# Reviewing a minibinder for a Streptosporangiales N-acetyltransferase domain-containing protein

The binder covered a patch of target strands and their adjoining loops, a surface mixing alanines and prolines with arginines and acidic side chains. The target was an N-acetyltransferase domain-containing protein from Streptosporangiales, possibly a single domain of it.

Target sequence: MIITAHGTAYEITYAVAPYPGEATDYHRFQARTDTGQIASELYVAMDTLVIANVETASPYRGEGIATRLYQAALTRLGTVLHARPAHRTPEGDAWAASVGGDSEDADAAEDELEEVYA

Starting binder, 94 residues: SLYEKLKELGVEIYQNEQGIIQIKLETKNDYIYIIIEELEKGIDIEIYYFDKKNNEFKSLRESKNNPEYYIIVKTEEEAVEVIKEVIKEAEENQ

Modelled complex:
Amino acid sequence: MIITAHGTAYEITYAVAPYPGEATDYHRFQARTDTGQIASELYVAMDTLVIANVETASPYRGEGIATRLYQAALTRLGTVLHARPAHRTPEGDAWAASVGGDSEDADAAEDELEEVYA
Amino acid sequence: SLYEKLKELGVEIYQNEQGIIQIKLETKNDYIYIIIEELEKGIDIEIYYFDKKNNEFKSLRESKNNPEYYIIVKTEEEAVEVIKEVIKEAEENQ
């Protein structure tokens, strides 16, 4: 049980799961509140370990939950890469800068065209 | 199995190697993606609406805070009934 400075209580869970609408599996990290709501999700590509999606629900933004998901991903996976800067939203850029870490090389990756929003 | 019971409903359905089930339904305006996962505390059912016109999840970010999109039931029979209700909703919105 993790409790934010705003009093939000949640747990982080992991599964190998598809992103909705895709058959491709990802490393999926979810922050689920004690009421069962999903406050934040992080999807990491299985082979490249590139972040394909990170998203925090509006009421839970600004509480550091996505950063905790990133840290959990680093702990479990060892290496986690941000998408190329050219393929991140301004919000994704700010979050990547805030948490640090390496980004995917400029070579082709399918997730490069996906919009990242935190 | 839960997969076999859900497959009998005649919907587009897939199960990955981890046992996680995805169902795809279609309405006039949306695709509905249902992710079903067996957890220790029950069967987790997550429902996502994809807006066909705008090519984006229409309420994904907001709906993740809405308990109506994240349902945990205790039995396979309860899960099947939830999926039947979503199918009925999809049929009513053709």

All structures, and all verdicts on whether binding grew, shrank or held, were computed rather than measured. Each step changed the binder and was compared with the working design, the best up to that point.

## Isoleucine 20 to tryptophan, arginine 61 to glutamate, lysine 64 to tyrosine

Predicted binding was far weaker after these changes, and no reliable complex emerged. Binder Ile20 had rested on target Ala17, and binder Lys64 had paired with target Glu41. Crowding or the lost salt bridge may have outweighed relieving the repulsion between binder Arg61 and target Arg61.

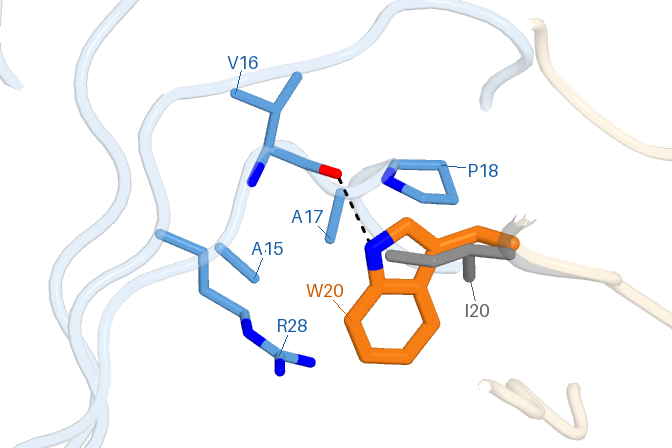
Isoleucine 20 to tryptophan near target Ala17 and Pro18, with the old side chain gray, the new one orange and target residues blue. These views use one predicted model apiece and draw its polar contacts as dashes; a bond that most other predictions lack is treated as absent in the text.

## Leucine 60 to phenylalanine, arginine 61 to glutamate, proline 67 to glutamate

Predicted affinity held about level, so the working design stayed. Binder Phe60 lay against target Glu41 and Glu55 to Ala57, where leucine had only grazed Glu55. Binder Glu61 turned repulsion into a salt bridge with target Arg61, while position 67 lost a faint touch on target Gln37. These attractive-looking loop contacts brought no net benefit.

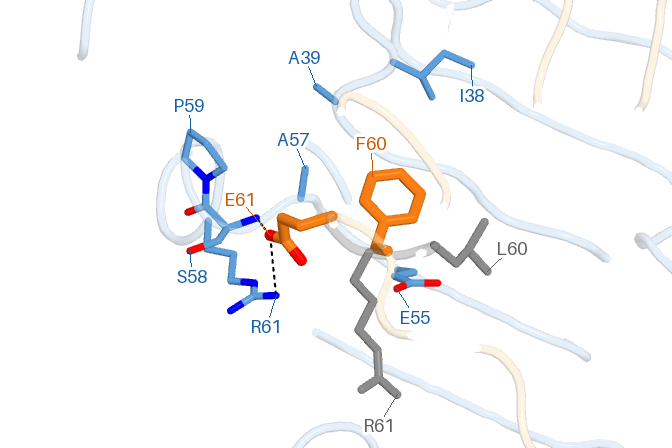
Leucine 60 to phenylalanine and arginine 61 to glutamate near target Glu55, Ala57 and Arg61.

## Asparagine 16 to isoleucine

This change made predicted binding much weaker, leaving no dependable pose. Binder Asn16 had hydrogen-bonded to target Asp25 and the backbone of target Val16, which a hydrocarbon side chain cannot do.

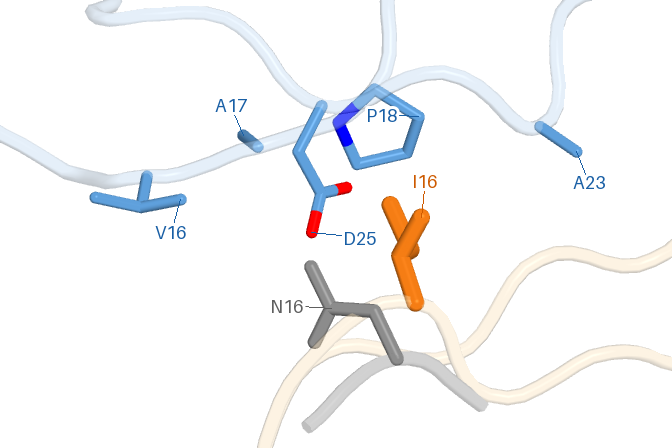
Asparagine 16 to isoleucine, overlaid on the earlier pose near target Val16 and Asp25.

## Aspartate 44 to arginine, glutamate 46 to tryptophan, phenylalanine 57 to tryptophan

Predicted affinity fell steeply, and the binder could not be placed with confidence. Both binder acids had paired with target Arg32, and binder Phe57 had covered target Tyr19 and Pro20. Charge reversal and added bulk were plausible causes, though inseparable here.

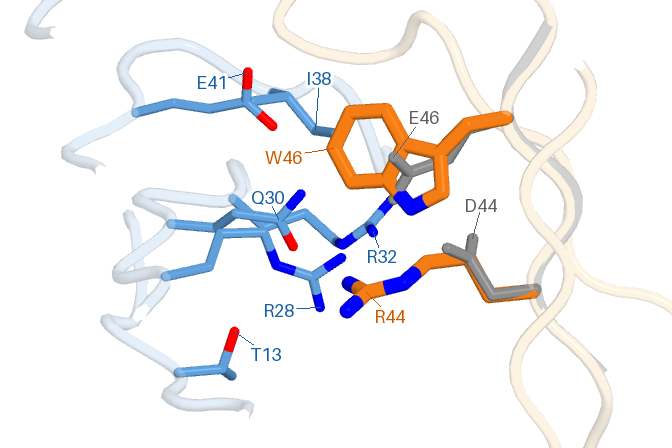
Aspartate 44 to arginine and glutamate 46 to tryptophan, overlaid on the earlier pose near target Gln30 and Arg32.

## Glutamate 46 to aspartate

Predicted affinity rose, and this became the working design. The shorter acid kept the salt bridge to target Arg32 and gave up contacts with target Gln30 and Ile38, but also withdrew from the like charge of target Glu41, which may have helped. Elsewhere, binder Tyr14 gained packing and a backbone hydrogen bond at target Ala23.

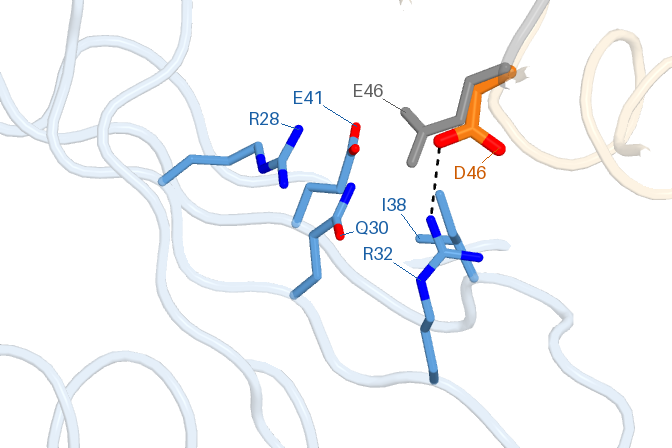
Glutamate 46 to aspartate among target Gln30, Arg32 and Glu41.

## Isoleucine 20 to valine

Predicted binding became far weaker, with no credible pose. Valine, only one carbon smaller, may have been too short to maintain the packing on target Ala17.

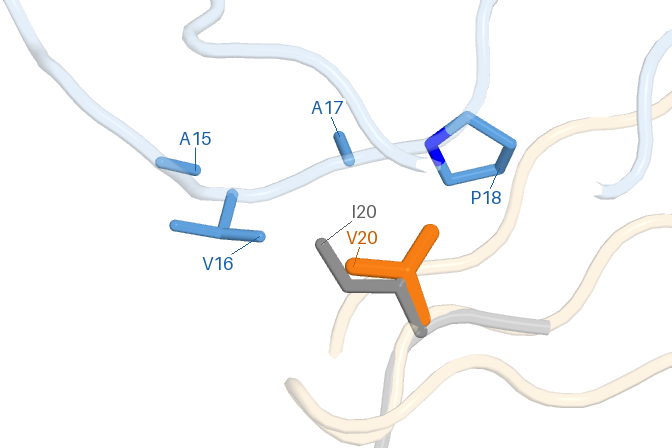
Isoleucine 20 to valine, overlaid on the earlier pose near target Ala17.

## Isoleucine 20 to leucine, tyrosine 33 to arginine, aspartate 46 to alanine

Together these brought a large fall in predicted affinity, and the pose shifted. Binder Leu20 met target Pro18 instead of Ala17, binder Arg33 still lay on target Pro20 and Gly21, and binder Ala46 could not pair with target Arg32. Binder Asn16 also lost target Asp25. No single change could be blamed.

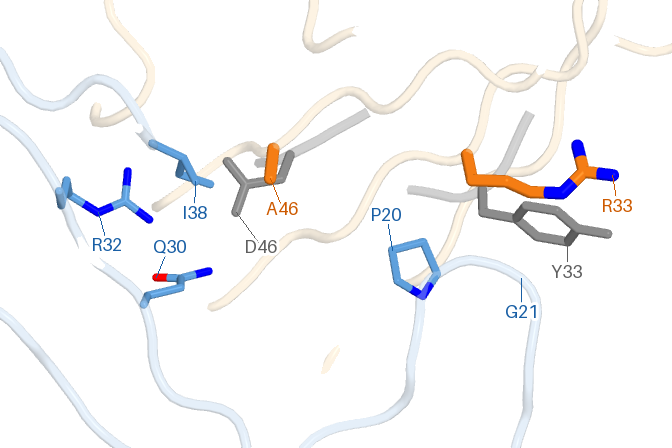
Tyrosine 33 to arginine and aspartate 46 to alanine near target Pro20, Gly21 and Arg32.

## Asparagine 16 to proline

With proline, predicted binding was much weaker and the pose uncertain. Proline could not supply asparagine's hydrogen bonds to target Val16 and Asp25, and may also have distorted the binder's first strand.

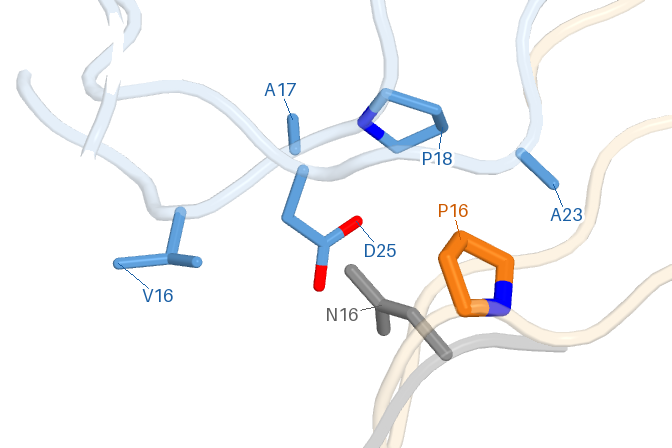
Asparagine 16 to proline, overlaid on the earlier pose near target Val16 and Asp25.

## Isoleucine 35 to tryptophan

Predicted affinity fell sharply, and no trustworthy complex was found. Binder Ile35 had sat against target Pro20, where there was probably too little room for an indole ring.

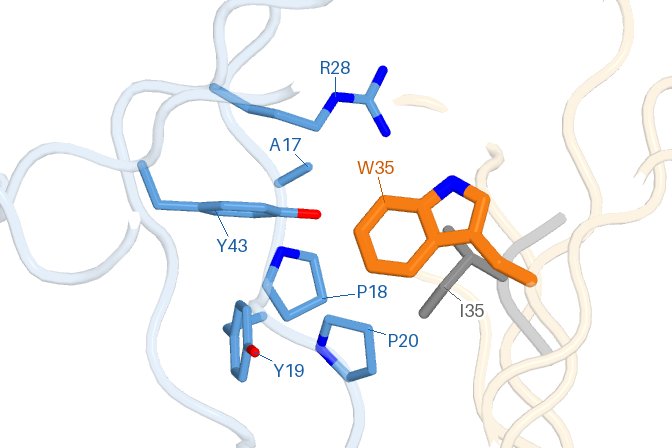
Isoleucine 35 to tryptophan near target Pro18 and Pro20.

## Glutamate 37 to alanine

The result was far weaker predicted binding. Binder Glu37 had formed a salt bridge with target Arg28, whereas alanine made no lasting contact. Binder Asp46 picked up Arg28 and binder Lys41 reached target Glu11, but neither apparently replaced a polar side chain at position 37.

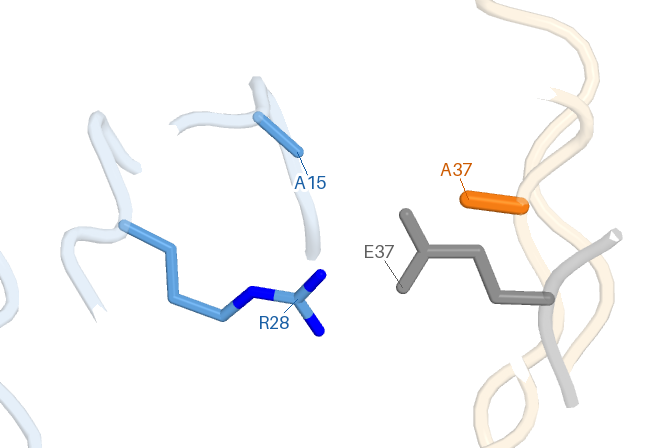
Glutamate 37 to alanine near target Ala15 and Arg28.

## Asparagine 16 to serine

Predicted binding weakened with this change. Although polar, serine seemed too short for asparagine's hydrogen bonds and merely brushed target Pro18 and Asp25. Binder Tyr14 also lost its hydrogen bond to target Ala23.

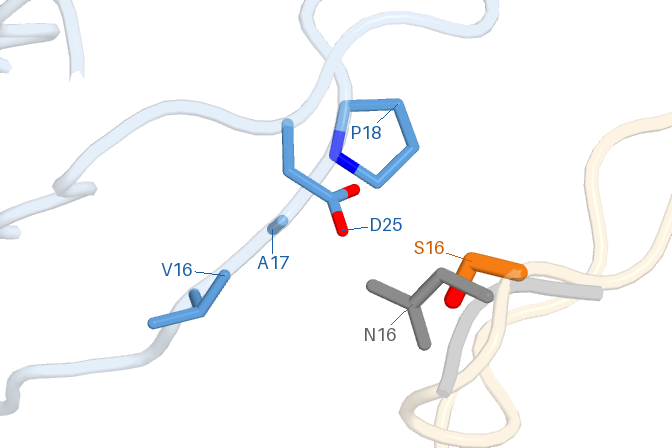
Asparagine 16 to serine near target Pro18 and Asp25.

## Aspartate 46 to phenylalanine

Predicted affinity fell a long way, and the binder had no convincing placement. The change removed a salt bridge to target Arg32 and presumably forced a large nonpolar ring into a charged site.

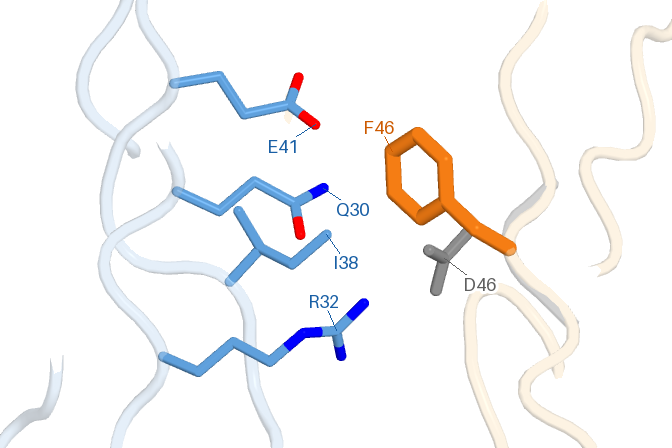
Aspartate 46 to phenylalanine, overlaid on the earlier pose near target Arg32 and Glu41.

## Tyrosine 14 to serine, asparagine 66 to serine, isoleucine 71 to lysine

Predicted binding was stronger, and all three changes entered the working design. Binder Ser14 gave up tyrosine's contacts with target Pro18 and Ala23, binder Ser66 just grazed target Gln37, and position 71 remained without a steady partner. The contacts did not explain the gain.

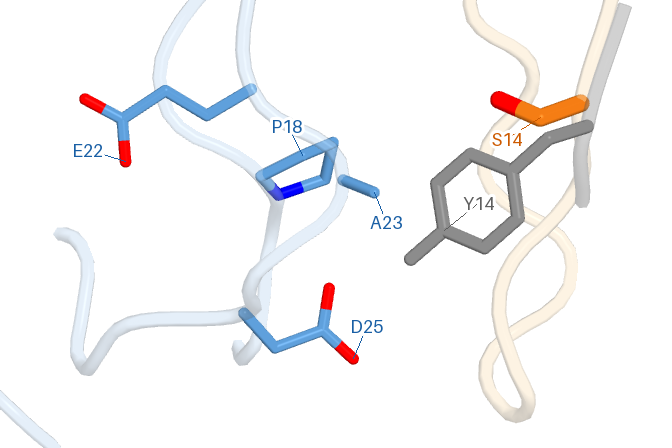
Tyrosine 14 to serine near target Pro18 and Ala23.

## Arginine 61 to asparagine

Predicted affinity was essentially unchanged, and the change was not kept. Binder Arg61 had no stable contact by then, while asparagine settled against target Ala57 and Pro59. Again, extra contact from this loop seemed to count for little.

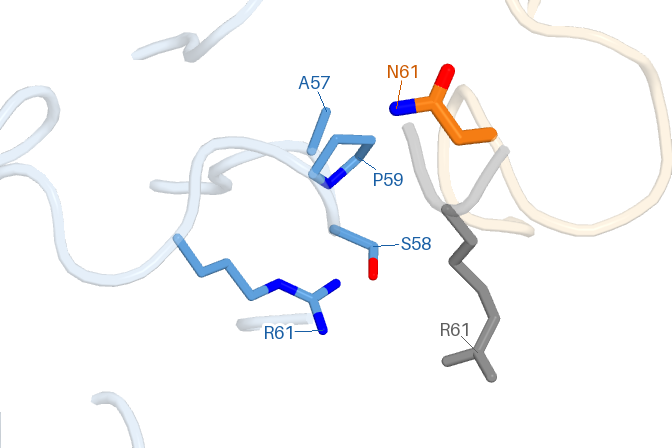
Arginine 61 to asparagine near target Ala57 and Pro59.

## Isoleucine 20 to phenylalanine

Here predicted affinity fell. The ring spread from target Ala17 onto Ala15 and Pro18, but binder Asn16 lost its hydrogen bond to the target Val16 backbone and its packing on target Asp25. The larger side chain may have disturbed the neighbouring fit.

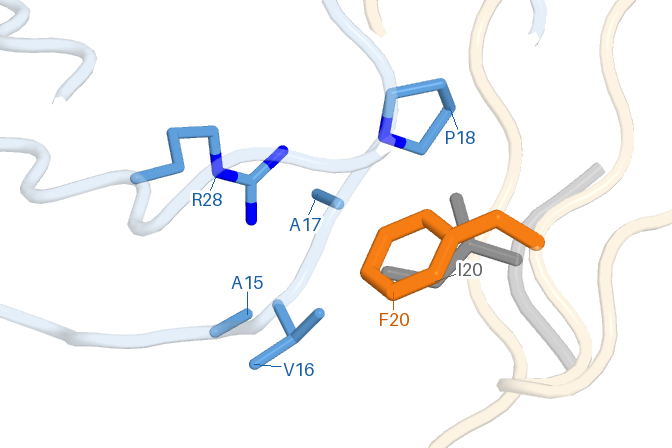
Isoleucine 20 to phenylalanine near target Ala15, Ala17 and Pro18.

## Asparagine 16 to tyrosine

Tyrosine left predicted binding much weaker. It leaned on target Pro18 and Ala23 in place of asparagine's hydrogen bonds. Binder Glu17 also came near the like charge of target Asp25, and binder Gln22 lost its bond to the target Glu22 backbone, probably adding to the cost.

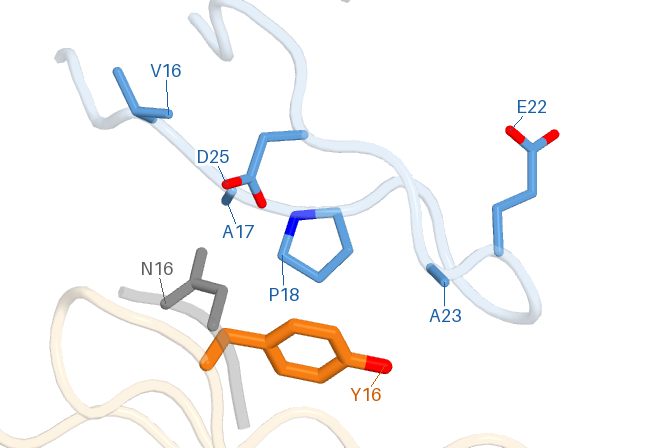
Asparagine 16 to tyrosine near target Pro18, Ala23 and Asp25.

## Glutamine 18 to methionine, glutamine 22 to tyrosine, tyrosine 48 to lysine

Predicted affinity fell heavily, and no reliable pose remained. Binder Gln18 had touched target Val16, binder Gln22 had bonded to the backbone of target Gly21 and Glu22, and binder Tyr48 had packed on target Pro20 and hydrogen-bonded to target Glu41. Any of these losses could have mattered.

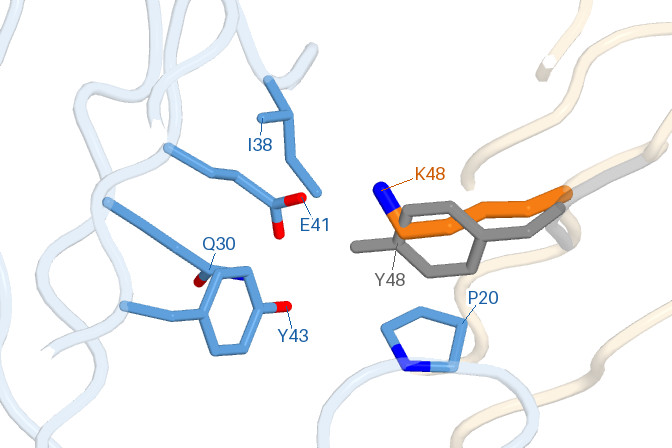
Tyrosine 48 to lysine, overlaid on the earlier pose near target Pro20 and Glu41.

## Glutamate 37 to glutamine

Stronger predicted binding followed, and the change was kept. The amide traded the salt bridge with target Arg28 for a hydrogen bond and also donated one to the target Val16 backbone, something a carboxylate cannot do and a likely source of the gain. The pose shifted, bringing binder Ile20 and Ile35 onto target Pro18 and binder Leu39 onto target Ala15, while binder Asn16 and Gln18 released Val16.

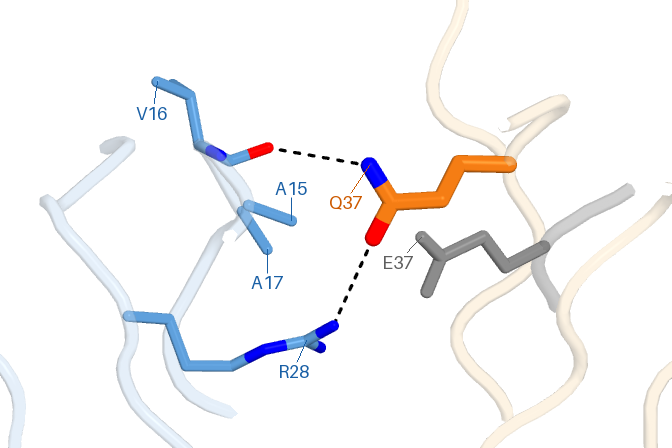
Glutamate 37 to glutamine near target Val16 and Arg28.

## The final design and what the target wants

The best design carried tyrosine 14 to serine, glutamate 37 to glutamine, glutamate 46 to aspartate, asparagine 66 to serine and isoleucine 71 to lysine. Its predicted binding was far stronger than the starting binder's, with a confidently modelled interface.

Final sequence: SLYEKLKELGVEISQNEQGIIQIKLETKNDYIYIIIQELEKGIDIDIYYFDKKNNEFKSLRESKNSPEYYKIVKTEEEAVEVIKEVIKEAEENQ

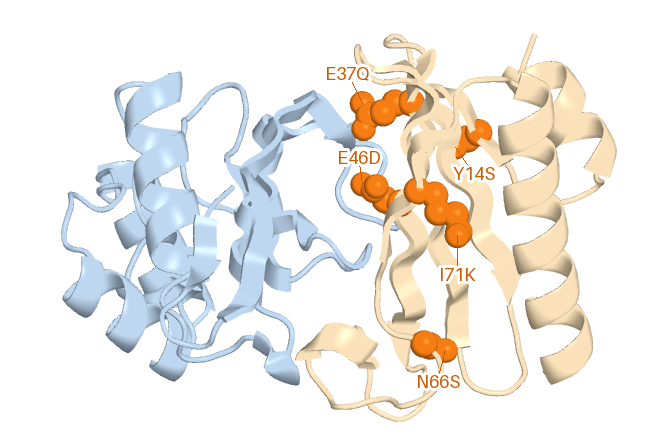
The final complex, with the target pale blue, the binder pale orange and side chains differing from the start as orange spheres.

The predictions favored polar side chains of the right reach at three binder positions. Asn16 bonded to target Asp25, and every replacement tried was worse. Gln37 linked target Arg28 to the Val16 backbone, where hydrogen bonding seemed to matter more than charge. Asp46 paired with target Arg28 and Arg32, supported by binder Asp44 at Arg32. It ended near target Glu41 again, so relief of repulsion remained a tentative explanation for its advantage.

Over target Ala17 to Pro20, the predictions favored isoleucine at binder positions 20 and 35. Binder Tyr33, Tyr48 and Phe57 covered target Pro20, and binder Gln22 held the adjacent backbone, though these were changed only in groups. Binder Tyr70, never varied, lay over target Gly36 to Ile38.

The predictions argued against larger rings at binder positions 16, 20, 35 and 46, and against trimming positions 16, 20 and 37. Adding contacts through binder positions 60 and 61 brought no predicted gain.